Substitutions in a nanobody directed at a phosphoesterase

The nanobody covered a patch of loops on a phosphoesterase from Lactobacillaceae, a surface mixing acidic, polar and hydrophobic side chains. All structures and changes in binding came from computation, not from measurement.

Target sequence: MKIVVVSDSHGDRAIIQELVNKYAGQVDAIFHCGDSELPADDPLVSQLRIVQGNMDFAEFPDHLVQEISGKRILLTHGHHQNVNGGMLNLELYARSLSADIVLFGHTHQLGAVFDDQMLFVNPGSIAYPRGQYAGLGGTYAIISMDQRNYTVQYYNRQFEPVANLELRFPF

Starting nanobody: QVQLVESGGGLVQPGGSLRLSCAASRSLYSGYIVGWYRQAPGKERESVASHTSTGSINYADSVKGRFTISRDNAKNTVYLQMNSLKPEDTAVYYCTTIDSRRDERSWGQGTQVTVSS

Computed backbone of the complex, before any changes:
Amino acid sequence: MKIVVVSDSHGDRAIIQELVNKYAGQVDAIFHCGDSELPADDPLVSQLRIVQGNMDFAEFPDHLVQEISGKRILLTHGHHQNVNGGMLNLELYARSLSADIVLFGHTHQLGAVFDDQMLFVNPGSIAYPRGQYAGLGGTYAIISMDQRNYTVQYYNRQFEPVANLELRFPF
Amino acid sequence: QVQLVESGGGLVQPGGSLRLSCAASRSLYSGYIVGWYRQAPGKERESVASHTSTGSINYADSVKGRFTISRDNAKNTVYLQMNSLKPEDTAVYYCTTIDSRRDERSWGQGTQVTVSS
Repeated sequence: MKIVVVSDSHGDRAIIQELVNKYAGQVDAIFHCGDSELPADDPLVSQLRIVQGNMDFAEFPDHLVQEISGKRILLTHGHHQNVNGGMLNLELYARSLSADIVLFGHTHQLGAVFDDQMLFVNPGSIAYPRGQYAGLGGTYAIISMDQRNYTVQYYNRQFEPVANLELRFPF
Repeated sequence: QVQLVESGGGLVQPGGSLRLSCAASRSLYSGYIVGWYRQAPGKERESVASHTSTGSINYADSVKGRFTISRDNAKNTVYLQMNSLKPEDTAVYYCTTIDSRRDERSWGQGTQVTVSS
């Protein structure tokens, strides 16, 4: 399994187009965790697994559940789960859906946590990063899996891997 | 939640014009995302025009060059000027807003536009 995860692009269509140009056909899916501000009829939308963020005028789904390589992947923006206030509501929601992997955004803060056999990944904002890693500029993530590990690698807007942001989680 | 009331719909001949208004119960500053949807009988509702949080204006391809969205923040009103109307523009038109500070989307009750001889 190899998936691309991006979020909170806030009208930066050009970077999303570049990301699609680079990875389409090379990965199992490209997920957008919401706040894209893309029009619903934008051709890019058909190239993405995309959900509704709080700033989206288009009506995208509030969540998606996708199965890839035997893993249930929940895609949600996180605003309905109040993720700015902590992770509890998102965790409860994800467990109610039997998710193995949870992709979310909203906070603009990158991070990955593996807890009780559930992987949570926020790719950060590719447009307006916040928090500890905001000085990197915008980011996205690639999640890969072998028989024993998840690997989460963060990338910058130049499509280069970010040193010291390769995270491995034994499962 | 902001209250939205649409007006200005009606019956018009092909090639005619209408101006829809949407009055809001609360001040609409540039931080609100505002726009119009429409729904024809038996079809899914679709975006018509929007003013995004980045200040961009978007139109559906089917209305570009014929419809113009505008807003008057002093009057708390959003407008849709519809020119060169066609029968396929017949729908209920809904005003909608997103208040990013409250994470709230609001919808009006809709106004009927009918383009027919």

Numbering is sequential along each chain and follows no antibody scheme. At the start, binder Ile33, Tyr37, Ser47, Ser50, Thr96 and Arg105 surrounded target Phe57, while binder Arg45 formed a salt bridge with target Glu59. Each trial altered the best design so far, initially this starting nanobody.

The first trial changed Ser53 to Asn, Ser100 to Met and Arg105 to Val. For this variant, predicted binding deteriorated sharply, and no reliable pose emerged. Ser53 had hydrogen-bonded to target Glu37, Ser100 had rested against target Met55, and Arg105 had bonded to the target's Phe57 backbone, which a valine side chain cannot do.

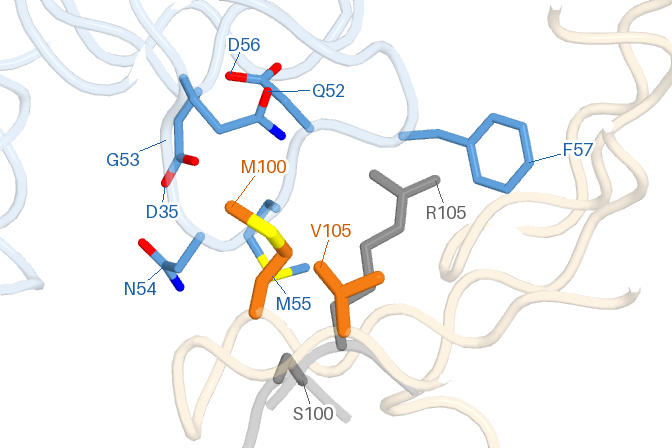
Arg105 to Val and Ser100 to Met overlaid on the earlier pose near target Met55 and Phe57, with old side chains gray, new ones orange and target residues blue. Only one of the repeated predictions is pictured each time, with dashes for its possible hydrogen bonds; the text follows the consensus of the predictions, so the two can differ.

The second trial combined Ser50 to Asp, Thr54 to Val and Arg105 to Leu. These changes seemed to hurt predicted binding greatly, leaving the pose uncertain. Aspartate may have been unwelcome beside the nonpolar ring of target Phe57, and leucine lacked arginine's hydrogen-bond donors.

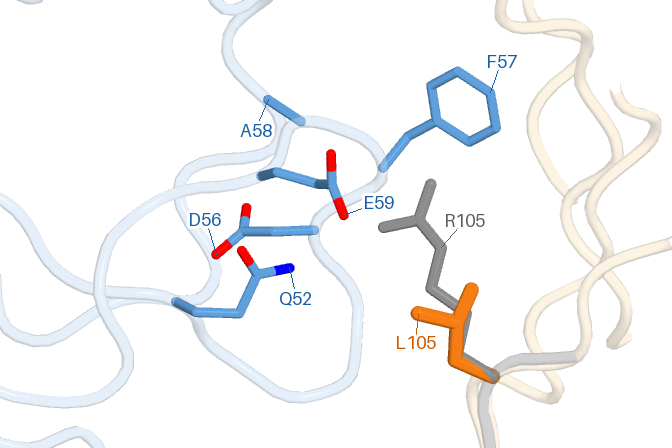
Arg105 to Leu overlaid on the earlier pose near target Asp56 and Phe57.

The third trial made Gly35 to Ser, Thr96 to Asp and Arg105 to Lys. Our model suggested that these severely hindered recognition, and it could not place the binder. Thr96 had lain against target Phe57, where burying a carboxylate would probably be costly.

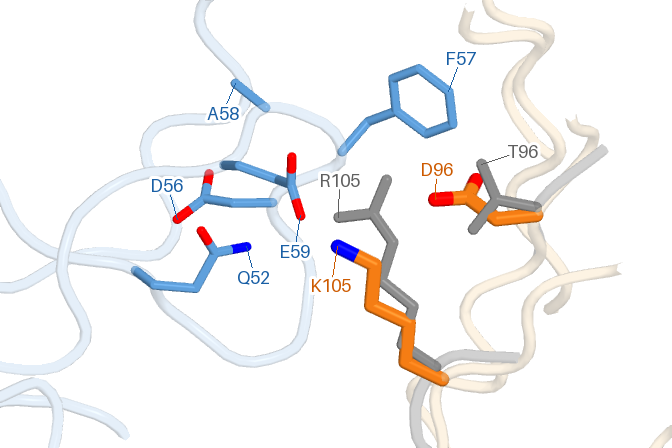
Arg105 to Lys and Thr96 to Asp overlaid on the earlier pose near target Phe57.

The fourth trial introduced Ile33 to Val, Gly35 to Trp and Thr96 to Ser. According to the prediction, the variant bound far worse, without a settled pose. Gly35 had only grazed target Phe57, but tryptophan may have filled the space that ring needed.

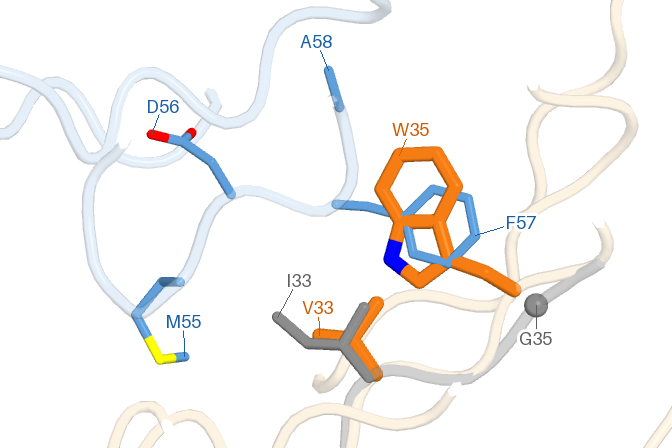
Ile33 to Val and Gly35 to Trp overlaid on the earlier pose near target Met55 and Phe57.

The fifth trial changed Thr52 to Gly, Thr96 to Val and Asp103 to Asn. Binding probably improved, and this became the best design so far. In CDR3, Val96 kept the contact with target Phe57 while replacing a hydroxyl with a methyl, plausibly a better neighbor for the ring. Residue 103 traded its hydrogen bond to target Asn54 for contact with target His79, and Gly52 made no steady contact. Elsewhere, binder Arg105 gained a bond to the target's Asp56 backbone, while binder Ser53 lost its bond to target Glu37.

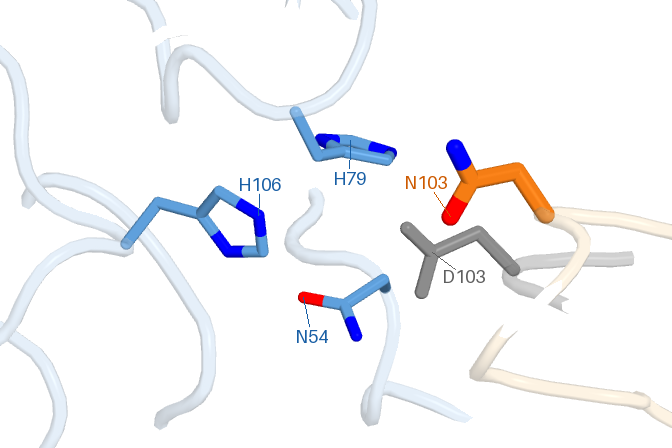
Asp103 to Asn near target Asn54 and His79.

The sixth trial combined Ile33 to Ala, Ser100 to Glu and Asn103 to Asp. The changes seemed to do little to predicted binding and were not kept. Glu100 formed a salt bridge with target Arg130, but Ala33 no longer reached target Met55, and binder Arg105 lost its bond to target Phe57. Gains and losses may have cancelled.

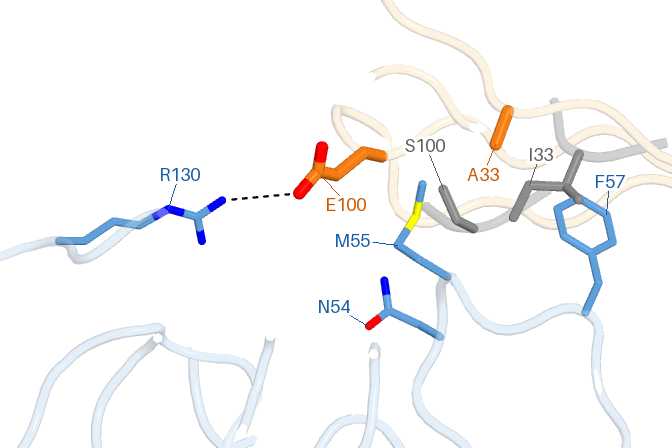
Ile33 to Ala and Ser100 to Glu near target Met55, Phe57 and Arg130.

The seventh trial made Ile33 to Gln, Gly35 to Ile and Arg105 to Glu. Our model suggested much poorer recognition and found no dependable pose. Glutamine brought polarity to a hydrophobic contact, isoleucine added bulk near target Phe57, and glutamate put negative charge near target Asp56. Any of these could have contributed.

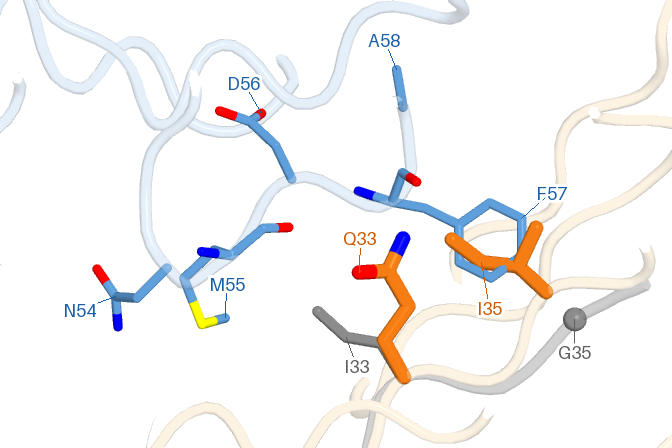
Ile33 to Gln and Gly35 to Ile overlaid on the earlier pose near target Met55 and Phe57.

The eighth trial introduced Ile33 to Leu, Ser56 to Thr and Ser100 to Pro. The variant was predicted to bind better and became the best design so far. Leu33, in CDR1, extended its contacts to target Asp56. Pro100 preserved a backbone hydrogen bond to target Asn54 and added packing against that residue and target Met55, perhaps also stiffening CDR3. Thr56, like the serine, only brushed target Glu37.

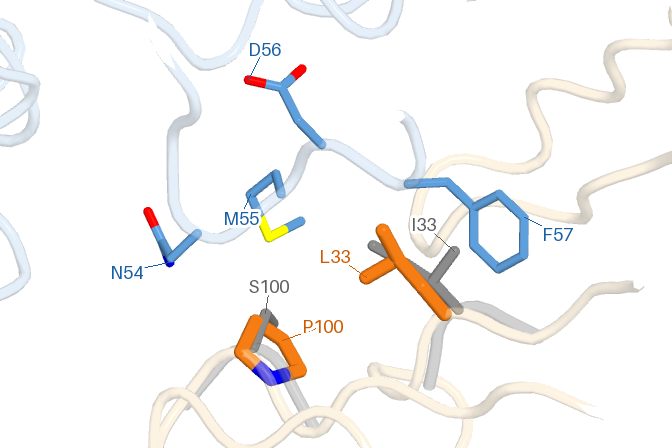
Ile33 to Leu and Ser100 to Pro beside target Asn54 through Phe57.

The ninth trial changed Leu33 to Met, Gly35 to Leu and Thr54 to Lys. Binding probably deteriorated greatly, and the pose was unresolved. Thr54 had by now been hydrogen-bonding to target Glu37. Lysine offered a complementary charge but may have been too long, and position 35 again gained bulk.

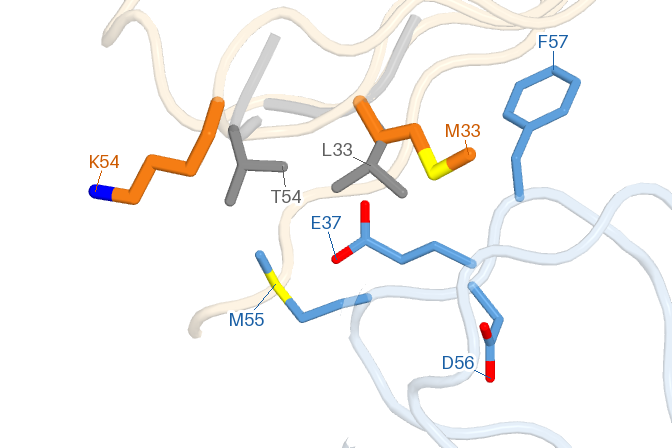
Leu33 to Met and Thr54 to Lys overlaid on the earlier pose near target Glu37 and Met55.

The tenth trial combined Val34 to Leu, Thr54 to Asp and Arg105 to Lys. These seemed to hurt badly in the prediction, which gave no trustworthy pose. Aspartate replaced a hydrogen-bond donor to target Glu37 with a potentially repulsive charge, while lysine offered fewer donors than arginine.

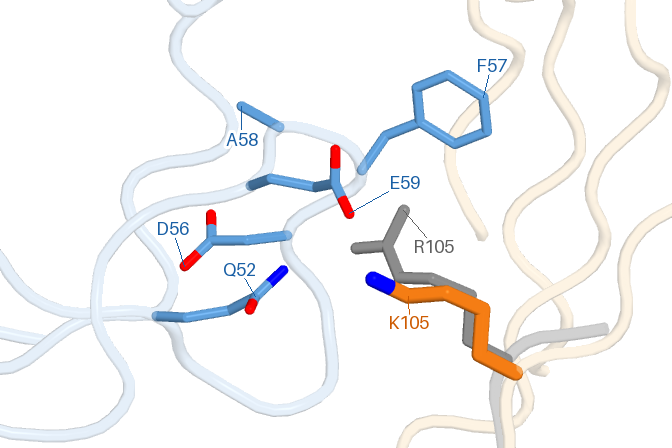
Arg105 to Lys overlaid on the earlier pose near target Asp56 and Phe57.

The eleventh trial made Leu33 to Val, Gly52 to Tyr and Asn103 to Asp. Our model suggested enhanced recognition, and this became the best design so far. Where glycine had offered nothing steady, Tyr52 in CDR2 lay against target Glu37 and Phe57 and hydrogen-bonded to the Phe57 backbone, a dual role suited to a ring bearing a hydroxyl. Binder Thr56 now bonded to target Glu37, and Asp103 to target His80. Val33 retained contact only with target Phe57, possibly leaving room for the tyrosine.

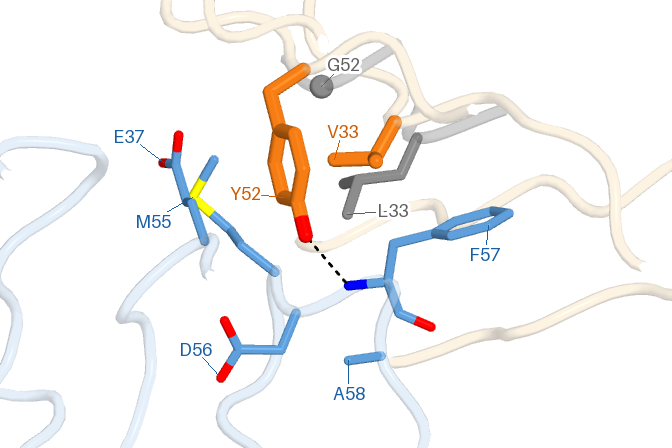
Leu33 to Val and Gly52 to Tyr near target Glu37 and Phe57.

The twelfth trial introduced Tyr29 to Gly, Pro100 to Glu and Arg105 to Lys. According to the prediction, the variant bound about as well as the best design so far, which was retained. Residue 29 made no steady contact in either form. Glu100 touched target Met55 but lost target Asn54, and Lys105 lacked arginine's bonds to the target backbone. The contacts did not explain this tolerance, but arginine was evidently dispensable in this setting.

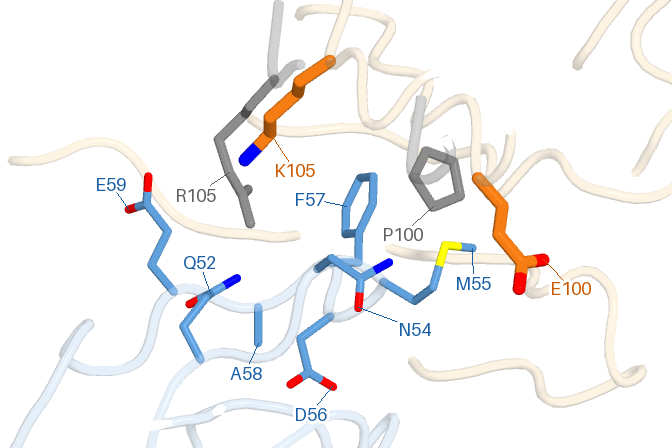
Arg105 to Lys and Pro100 to Glu near target Asn54, Met55 and Phe57.

The thirteenth trial changed Val33 to Ala, Val34 to Tyr and Asp103 to Phe. Binding probably deteriorated. Residues 33 and 34 contacted the target much as before, but Phe103 exchanged the hydrogen bond to target His80 for packing against target Asn54 and His106. Binder Tyr37 and Pro100 also lost bonds to target Glu59 and Asn54, respectively. The added packing apparently could not compensate.

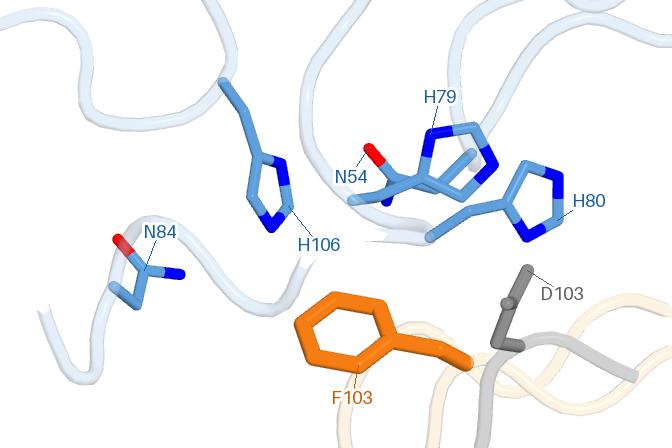
Asp103 to Phe near target Asn54, His80 and His106.

The fourteenth trial combined Gly35 to Asp, Ser50 to Asp and Arg105 to Ser. The changes seemed very harmful to predicted binding, and no clear pose remained. Both aspartates would have sat near target Phe57, and serine was probably too short to replace arginine's bonds.

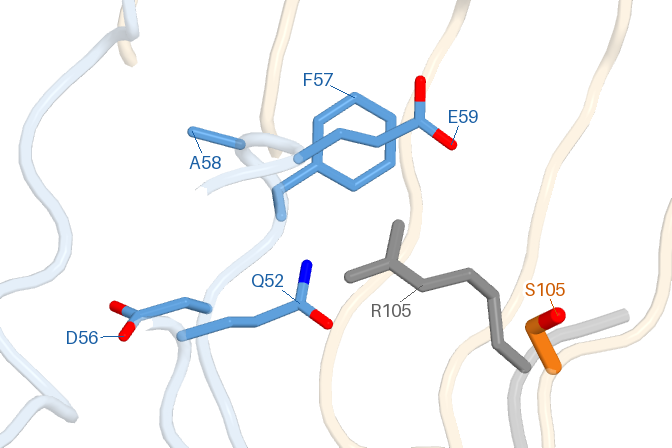
Arg105 to Ser overlaid on the earlier pose near target Asp56 and Phe57.

The fifteenth trial made Tyr52 to Arg, Asn58 to Ile and Ile98 to Thr. Our model suggested strongly hindered recognition, with no reliable placement. Tyr52 and Ile98 had both packed against target Phe57, and their replacements were more polar. Isoleucine could not reproduce Asn58's hydrogen bond to the target's Glu37 backbone.

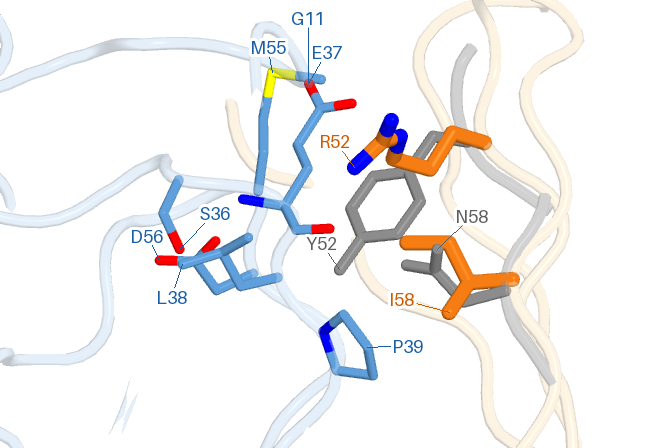
Tyr52 to Arg and Asn58 to Ile overlaid on the earlier pose near target Glu37 and Pro39.

The sixteenth trial introduced Val33 to Thr, Tyr52 to Arg and Arg105 to Phe. The variant was predicted to bind far worse, and its pose was indeterminate. Although arginine might have paired with target Glu37, it may have been a poor substitute for an aromatic ring beside target Phe57. Phe105 also gave up side-chain hydrogen bonding.

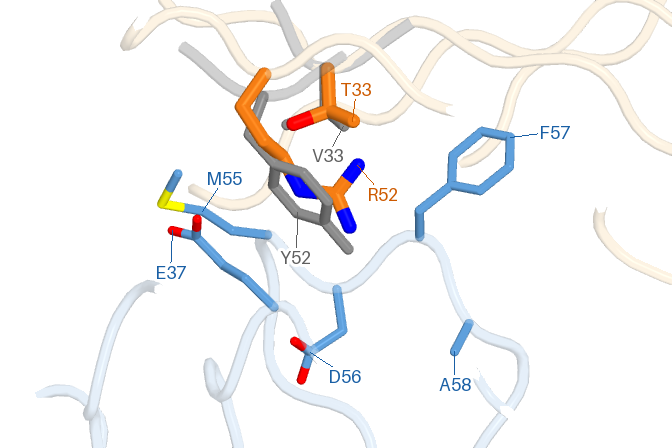
Tyr52 to Arg and Val33 to Thr overlaid on the earlier pose near target Glu37 and Phe57.

The seventeenth trial changed Ser50 to Val, Tyr52 to Thr and Asp103 to Ala. Binding probably declined. Val50 still met target Phe57, but Thr52 no longer reached it, and Ala103 lost the bond to target His80. Binder Ser53 took over hydrogen bonding to target Glu37 from Thr54 and Thr56, apparently without offsetting the losses.

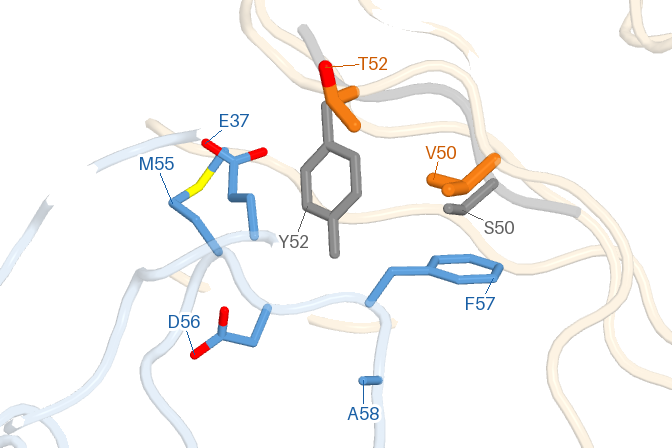
Tyr52 to Thr and Ser50 to Val near target Glu37 and Phe57.

The eighteenth trial combined Gly35 to Leu, Ser50 to Gly and Asn58 to Asp. These seemed to hurt predicted binding severely, leaving no credible pose. Leucine may have crowded target Phe57, glycine removed a side chain touching it, and aspartate brought negative charge close to target Glu37.

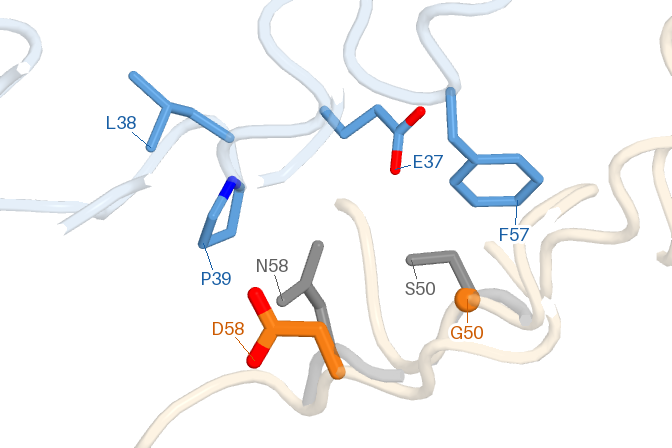
Asn58 to Asp and Ser50 to Gly overlaid on the earlier pose near target Glu37, Pro39 and Phe57.

The best design overall came from the eleventh trial and was predicted to bind far better than the start, with a confidently modelled interface. It carried Ile33 to Val, Thr52 to Tyr, Ser56 to Thr, Thr96 to Val and Ser100 to Pro.

Final nanobody: QVQLVESGGGLVQPGGSLRLSCAASRSLYSGYVVGWYRQAPGKERESVASHYSTGTINYADSVKGRFTISRDNAKNTVYLQMNSLKPEDTAVYYCVTIDPRRDERSWGQGTQVTVSS

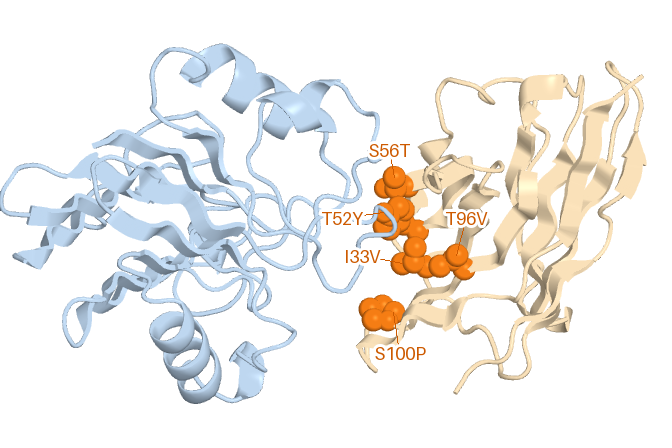
The final complex, with the target pale blue, the binder pale orange and side chains differing from the start as orange spheres.

Because substitutions came in groups, individual contributions remained inferences. Above all, the predictions favored an uncharged pocket around target Phe57, lined by binder Val33, Tyr37, Ser47, Ser50, Tyr52, Val96 and Ile98. They favored neutral hydrogen-bond donors at binder positions 54, 56 and 58 for target Glu37, and Arg45 opposite target Glu59. In CDR3, the preferred design set Pro100 against target Asn54 and Met55, Asp103 against target His80 and Arg105 against the target backbone, although glutamate at 100 and lysine at 105 were tolerated together. The predictions disfavored every variant that replaced binder Gly35 or Thr54, placed aspartate at 50 or 96, or removed Tyr52 once it was present.